Designing a minibinder against a phosphotransferase EIIB domain

How can a small helical protein grip a surface that mixes greasy side chains, charges and loop backbone? Covering the nonpolar parts pays, but any polar group cut off from water needs a new partner. That is the problem posed by this site on a phosphotransferase system EIIB component type 2/3 domain-containing protein from Chloroflexota. All structures and binding effects described here are computed predictions, and none has been measured.

Target sequence: MGKLIVVACGAGINTSTIAEDSIRERMAKEGFTDVEVKRILMADIEGYLTRTDLVMIVSMMKIFRTFDVPVIQGMPFLIGSQTEKDVLLDKIVDVVKKV

Starting binder: DSKMRFRLELLRDYLRMIRESGLRDYEREFRRVFREFERVYYRFVGEGGTDRDLERELLRLYAEGELIAARVLDAVIARARNQ

Structure prediction before any mutation:
Amino acid sequence: MGKLIVVACGAGINTSTIAEDSIRERMAKEGFTDVEVKRILMADIEGYLTRTDLVMIVSMMKIFRTFDVPVIQGMPFLIGSQTEKDVLLDKIVDVVKKV
Amino acid sequence: DSKMRFRLELLRDYLRMIRESGLRDYEREFRRVFREFERVYYRFVGEGGTDRDLERELLRLYAEGELIAARVLDAVIARARNQ
């Protein structure tokens, strides 16, 4: 069964490609061949919540509500140190492993 | 359906984000759009959630709010990179 990570961002921001690429690179490095990373708009999140293959949301806009899957704040991909980025990637790896 | 409620909830989150940013001019601009979206939203729901003109207005206001929130994010990124 495939695993879907969505990277959600606002319409006027091209910042999700950085997060998207970083996550894909780490998934490949870990040998996770069943993980798809998809960039979506923030308003599209609701339509993805019913998907059984959705394992997490990485949000480039700060959101405070909770969902049935983990939500990770993606700002460190844009402005964080490599250490902060690695911490975030480690959390993502942990989520993928537990499904 | 729940699509407009989800947009209202997103705008509430964006308002919190913008308030936390300390960018008061952006916050004032966003609150104006948010109050109008909220007003139209409750009218839309109260009239049965089927009025196409109200739906189009909600989509327009949401798009305006999302653009303001995106500009706030850009400003926060620029501020962090200049420190």

The 83-residue binder meets the target with its first and third helices. Each round makes one or two replacements in the working design, the best so far, and is judged against it.

Round 1. The binder's K3, in helix 1, only grazes the target's E46. What does K3→R do?

Result: The variant comes out ahead in the prediction, and R3 enters the working design. Arginine keeps the positive charge and also only grazes E46, so the contacts do not explain the gain.

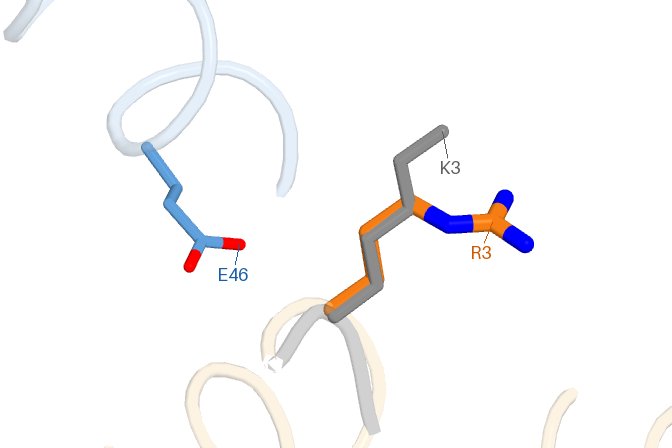
K3→R beside the target's E46, with the old side chain gray, the new one orange and target residues blue. In every panel, a dashed line is a polar contact in that particular model; the description keeps to bonds found in a majority of the models.

Round 2. In helix 3, I77 rests against the target's M75 and I79. Does I77→L, which just moves a branch, matter?

Result: It is predicted to bind worse, so I77 stays. Leucine touches the target's L78 and I79 but leaves M75, and the binder's R81 loses its hydrogen bond to the L78 backbone. Shape seems to count here as well as greasiness.

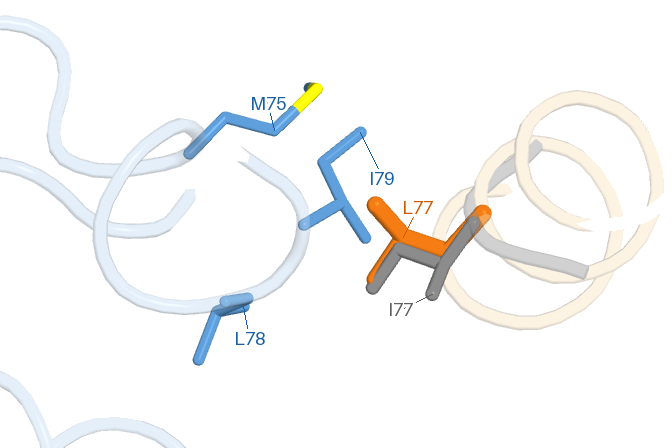
I77→L with the target's M75, L78 and I79.

Round 3. E9 in helix 1 brushes the target's R65, and A70 in helix 3 touches the target's I13. What follows from E9→L with A70→V?

Result: The predicted effect is large and positive, and both are kept. L9 lies against R65 and hydrogen-bonds to it through the backbone, while V70 reaches the target's G10, I13 and M61. The binder's S2 loses a hydrogen bond to the target's E46, and its F6 leaves R65. Added nonpolar contact probably outweighs those losses, but neither replacement can be credited alone.

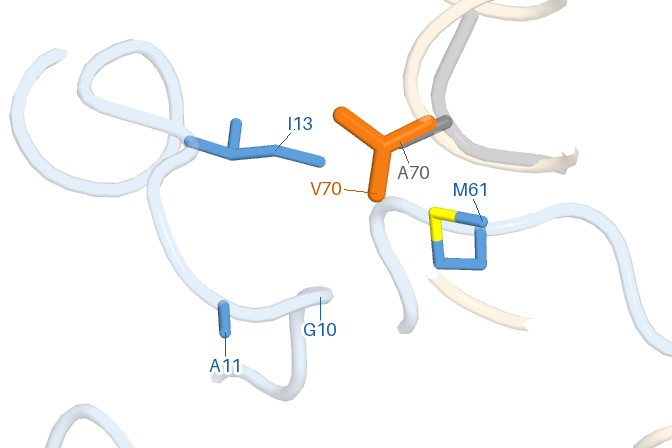
A70→V with the target's G10, A11, I13 and M61.

Round 4. E20 in helix 1 forms a salt bridge with the target's K62. What if E20→D shortens the acid?

Result: The prediction is essentially unchanged, and E20 remains. Aspartate loses the bridge and merely brushes the target's F64. The bridge apparently adds little, as is common for charge pairs open to water.

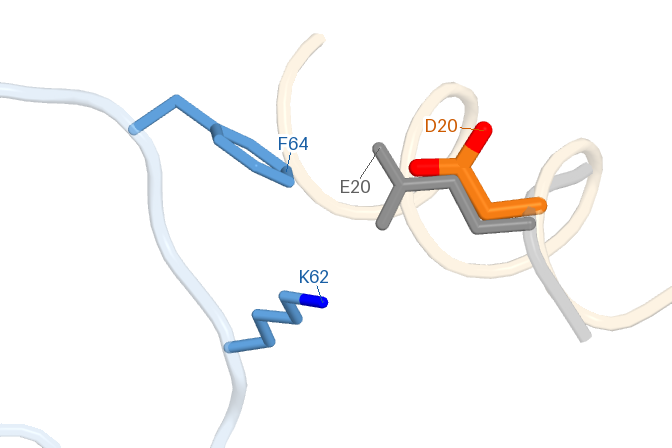
E20→D with the target's K62 and F64.

Round 5. D13 in helix 1 contacts the target's I63 and F64, hydrogen-bonds to the F64 backbone and pairs with R65. How does D13→Y fare?

Result: It is far less likely to bind, by the model, and is dropped. No reliable bound arrangement emerges. A bulky neutral ring presumably cannot stand in for a compact acid that serves both backbone and arginine.

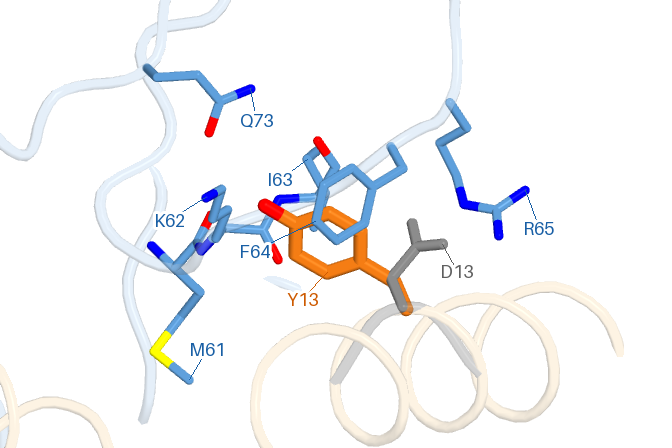
D13→Y laid onto the earlier design's pose, near the target's I63, F64 and R65.

Round 6. Y14, next along helix 1, leans on the target's M61. What happens when Y14→G removes the side chain?

Result: The variant falls far behind in the prediction, and Y14 stays. The model cannot place this binder with confidence. Glycine leaves nothing to cover the methionine and may also loosen the helix.

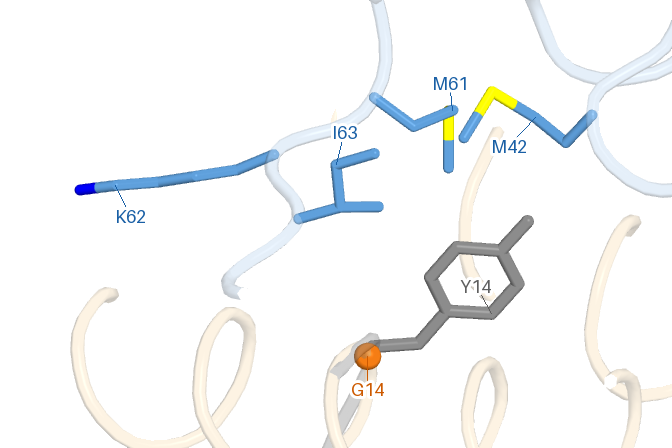
Y14→G laid onto the earlier design's pose, near the target's M42 and M61.

Round 7. V70 in helix 3 sits against the target's G10, I13 and M61. What does the extra carbon of V70→L change?

Result: The two come out about level in the prediction, so valine stays. Leucine touches the same residues, suggesting that either medium-sized nonpolar side chain serves.

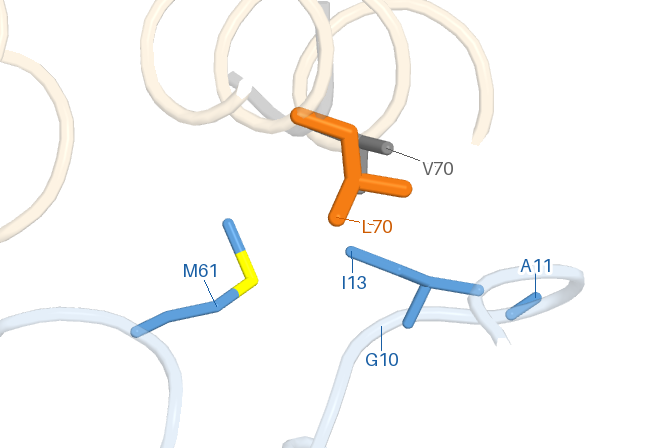
V70→L with the target's G10, I13 and M61.

Round 8. L73 in helix 3 contacts the target's M75. What comes of making it polar with L73→Q?

Result: The variant is predicted to bind better and becomes the working design. Q73 hydrogen-bonds to the backbone of the target's M60 and K62 while lying against M61 and M75, though the binder's A80 loses touch with the target's I79. The amide likely helps by satisfying loop backbone groups, which leucine cannot do.

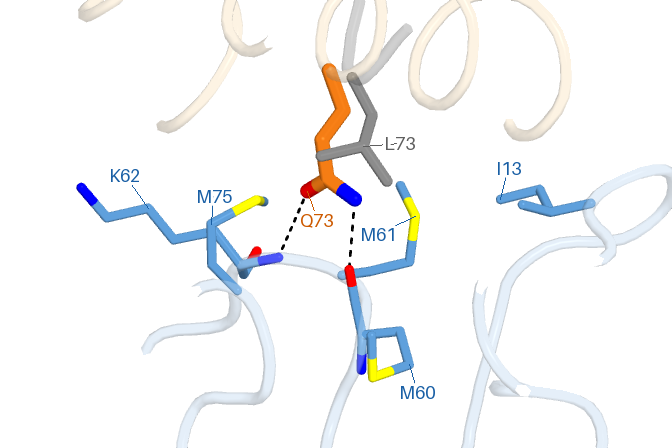
L73→Q with the target's M60, M61, K62 and M75.

Round 9. E66 in helix 3 lies on the target's G10 and hydrogen-bonds to the A11 backbone. What does reversing its charge with E66→R do?

Result: The predicted effect is negative, and E66 stays. Arginine bonds to the G10 backbone instead. The binder's M17 gains contact with the target's M61, but V70 loses it, and Q73 loses its bond to the target's K62. The loop may prefer an acceptor for its backbone NH, and the longer side chain may disturb its neighbours.

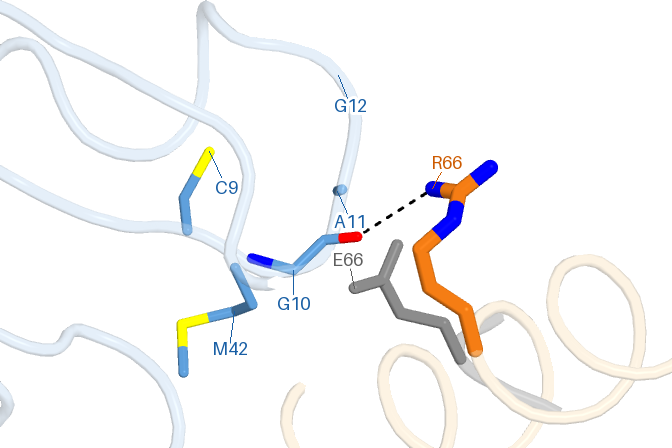
E66→R with the target's G10, A11 and G12.

Round 10. S2 in helix 1 skims the target's E46, and Q73 holds the backbone of the target's M60 and K62. What about S2→N with Q73→E?

Result: The pair is predicted to bind much worse and is discarded. N2 finds no lasting contact, and E73 only skims the target's M60, M61 and K62. Unlike glutamine, charged glutamate cannot donate a hydrogen bond, which is a plausible cause, though N2 may contribute.

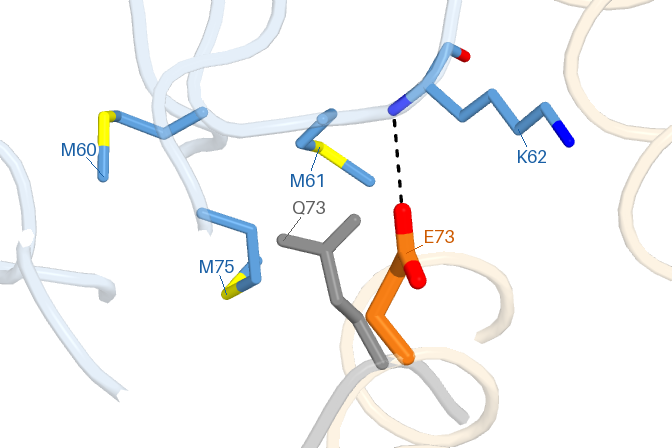
Q73→E with the target's M60, M61, K62 and M75.

Round 11. In helix 3, E66 meets the target's G10 and A11, while A69 grazes the target's M61. What do two rings, E66→Y and A69→F, bring?

Result: The variant comes out far behind in the prediction, and neither is kept. The model finds no dependable placement. Crowding and loss of the acid's hydrogen bond are both possible causes, and this round cannot separate them.

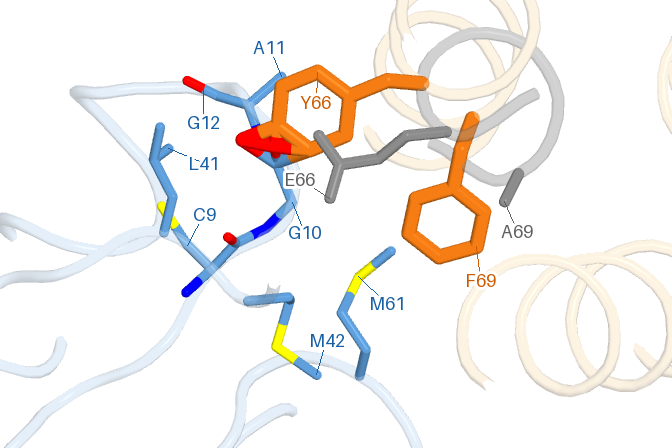
E66→Y and A69→F near the target's G10, A11, M42 and M61.

Round 12. In helix 1, F6 covers the target's A43, I45, E46 and F67, and Y14 touches M61. How do F6→D and Y14→F fare together?

Result: The predicted effect is strongly negative, so both are rejected. F14 touches the target's M42 and M61, but D6 contacts only E46, setting acid beside acid. The binder's L9 and D13 lose their polar links to the target's R65, and Q73 its bond to the target's K62. Repulsion and lost packing at position 6 look responsible, although F14 is not tested alone.

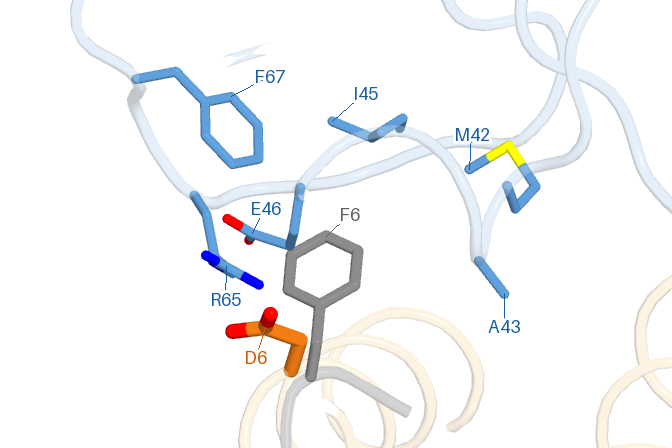
F6→D with the target's A43, I45, E46 and F67.

Round 13. S2 skims the target's E46, and Y62 in helix 3 rests on the target's A43. What follows from S2→R with Y62→L?

Result: By the model, the variant is much less likely to bind, and it is set aside. R2 gains a salt bridge to E46 and the binder's M17 reaches the target's M61, but L62 hardly reaches A43. The binder's R7 also leaves A43, E66 stops packing on the target's G10, and L9 loses its bond to R65. Losing the ring may cost more than the bridge returns, though the effects are entangled.

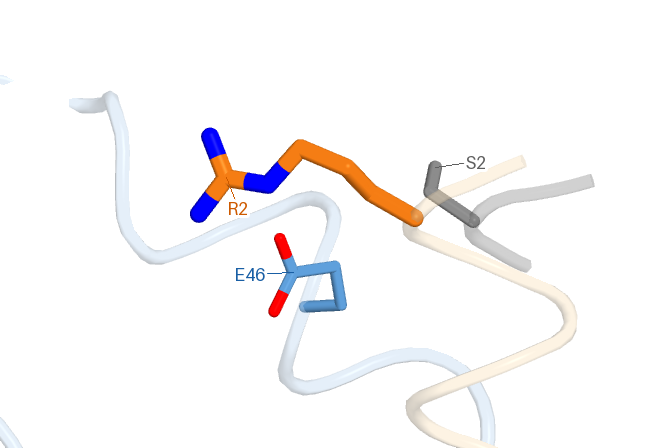
S2→R with the target's E46.

Round 14. L10 in helix 1 nestles against the target's M42 and A43. What does trimming it with L10→V do?

Result: The predicted effect is roughly neutral, and leucine stays. Valine only brushes the target's M42 and R65. The target's M61 gains the binder's M17 but loses V70, and the polar links of the binder's L9 and E20 disappear. The contacts do not explain why this costs so little.

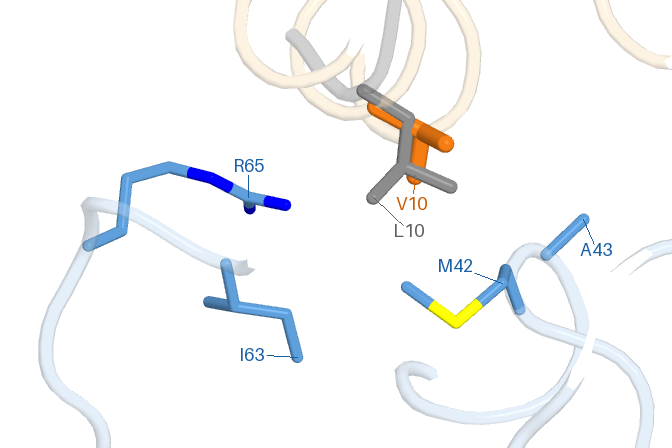
L10→V with the target's M42, A43 and R65.

Round 15. L9 and D13 in helix 1 both engage the target's R65, and D13 also holds the F64 backbone. What happens with L9→P and D13→N?

Result: The pair lands far behind in the prediction and is dropped. N13 bonds to the backbone of the target's K62 and F64 but makes no salt bridge. P9 scarcely meets R65, and the binder's F6 leaves the target's F67. Proline may distort the helix, the missing charge may matter, or both.

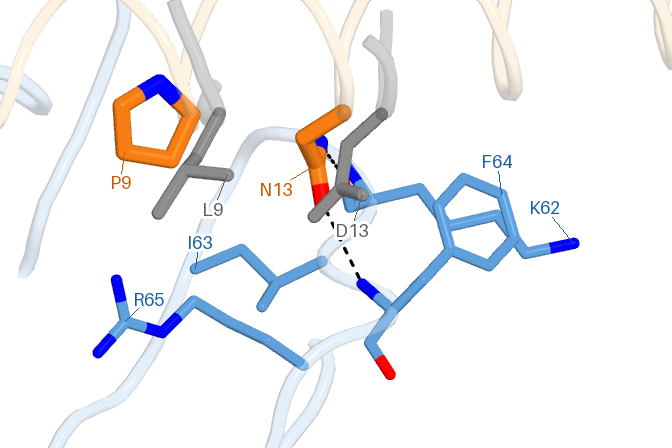
L9→P and D13→N with the target's K62, F64 and R65.

Round 16. L10 still lies against the target's M42 and A43. What if L10→Y enlarges it?

Result: The variant is predicted to bind far worse, so L10 remains. No trustworthy complex emerges. Since valine is tolerated, the likely problem is too little room for a ring and its hydroxyl.

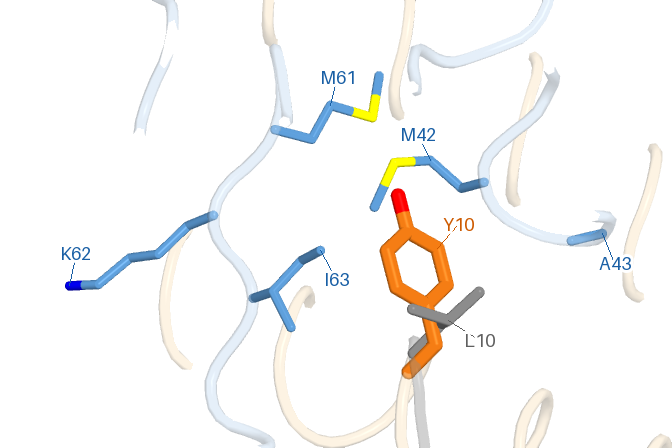
L10→Y near the target's M42, A43 and I63.

Round 17. F6 covers the target's A43, I45, E46 and F67, while R81 in helix 3 touches the target's I79 and bonds to the L78 backbone. How do F6→K and R81→F fare?

Result: The predicted effect is large and negative, and neither is kept. K6 touches only E46, F81 keeps I79 without the hydrogen bond, and L9 loses its bond to the target's R65. With round 12, this suggests that neither charge can replace the ring at position 6, though both tests include a second replacement.

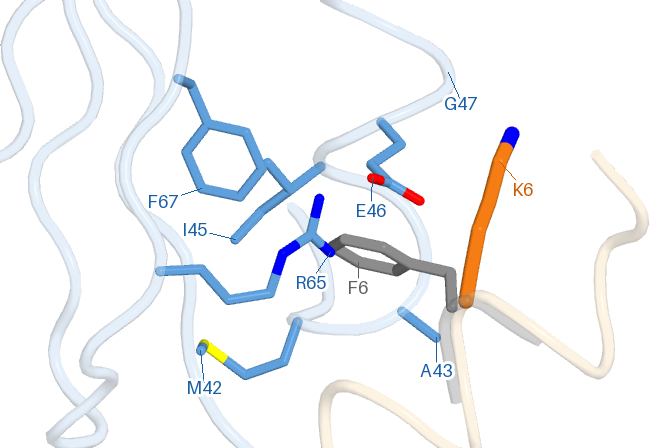
F6→K with the target's A43, I45, E46 and F67.

The best design overall is the one from round 8, carrying K3→R, E9→L, A70→V and L73→Q. It is predicted to bind far better than the starting binder, and its interface is modelled with confidence.

Final binder: DSRMRFRLLLLRDYLRMIRESGLRDYEREFRRVFREFERVYYRFVGEGGTDRDLERELLRLYAEGELIAVRVQDAVIARARNQ

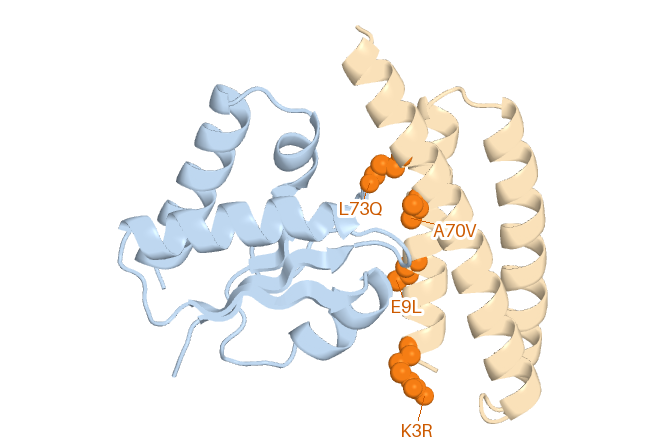
The final complex, with the target pale blue, the binder pale orange and side chains that differ from the start as orange spheres.

What, then, does this target want? Along helix 1, the predictions favor an aromatic F6 over the target's A43, I45 and F67, a modest aliphatic residue at 10 beside M42, a compact acid at 13 for the F64 backbone and R65, and Y14 against M61. They also favor arginine at 3 and, as a pair, L9 with V70, while the salt bridge from position 20 appears dispensable.

Along helix 3, they favor an acid at 66 for the target's A11 backbone, valine or leucine at 70, glutamine at 73 for the backbone of the target's M60 and K62, and isoleucine at 77 against M75 and I79. Y62 and R81 seem worth keeping, though each is replaced only in a pair.

The predictions argue against tyrosine at 10 or 13, glycine at 14, arginine at 66 and leucine at 77. Less certainly, they disfavor charge at 6, proline at 9, rings at 66 and 69, and an acid at 73. Overall, they favor nonpolar side chains sized to their space, with polar groups placed where the target's loops offer backbone partners.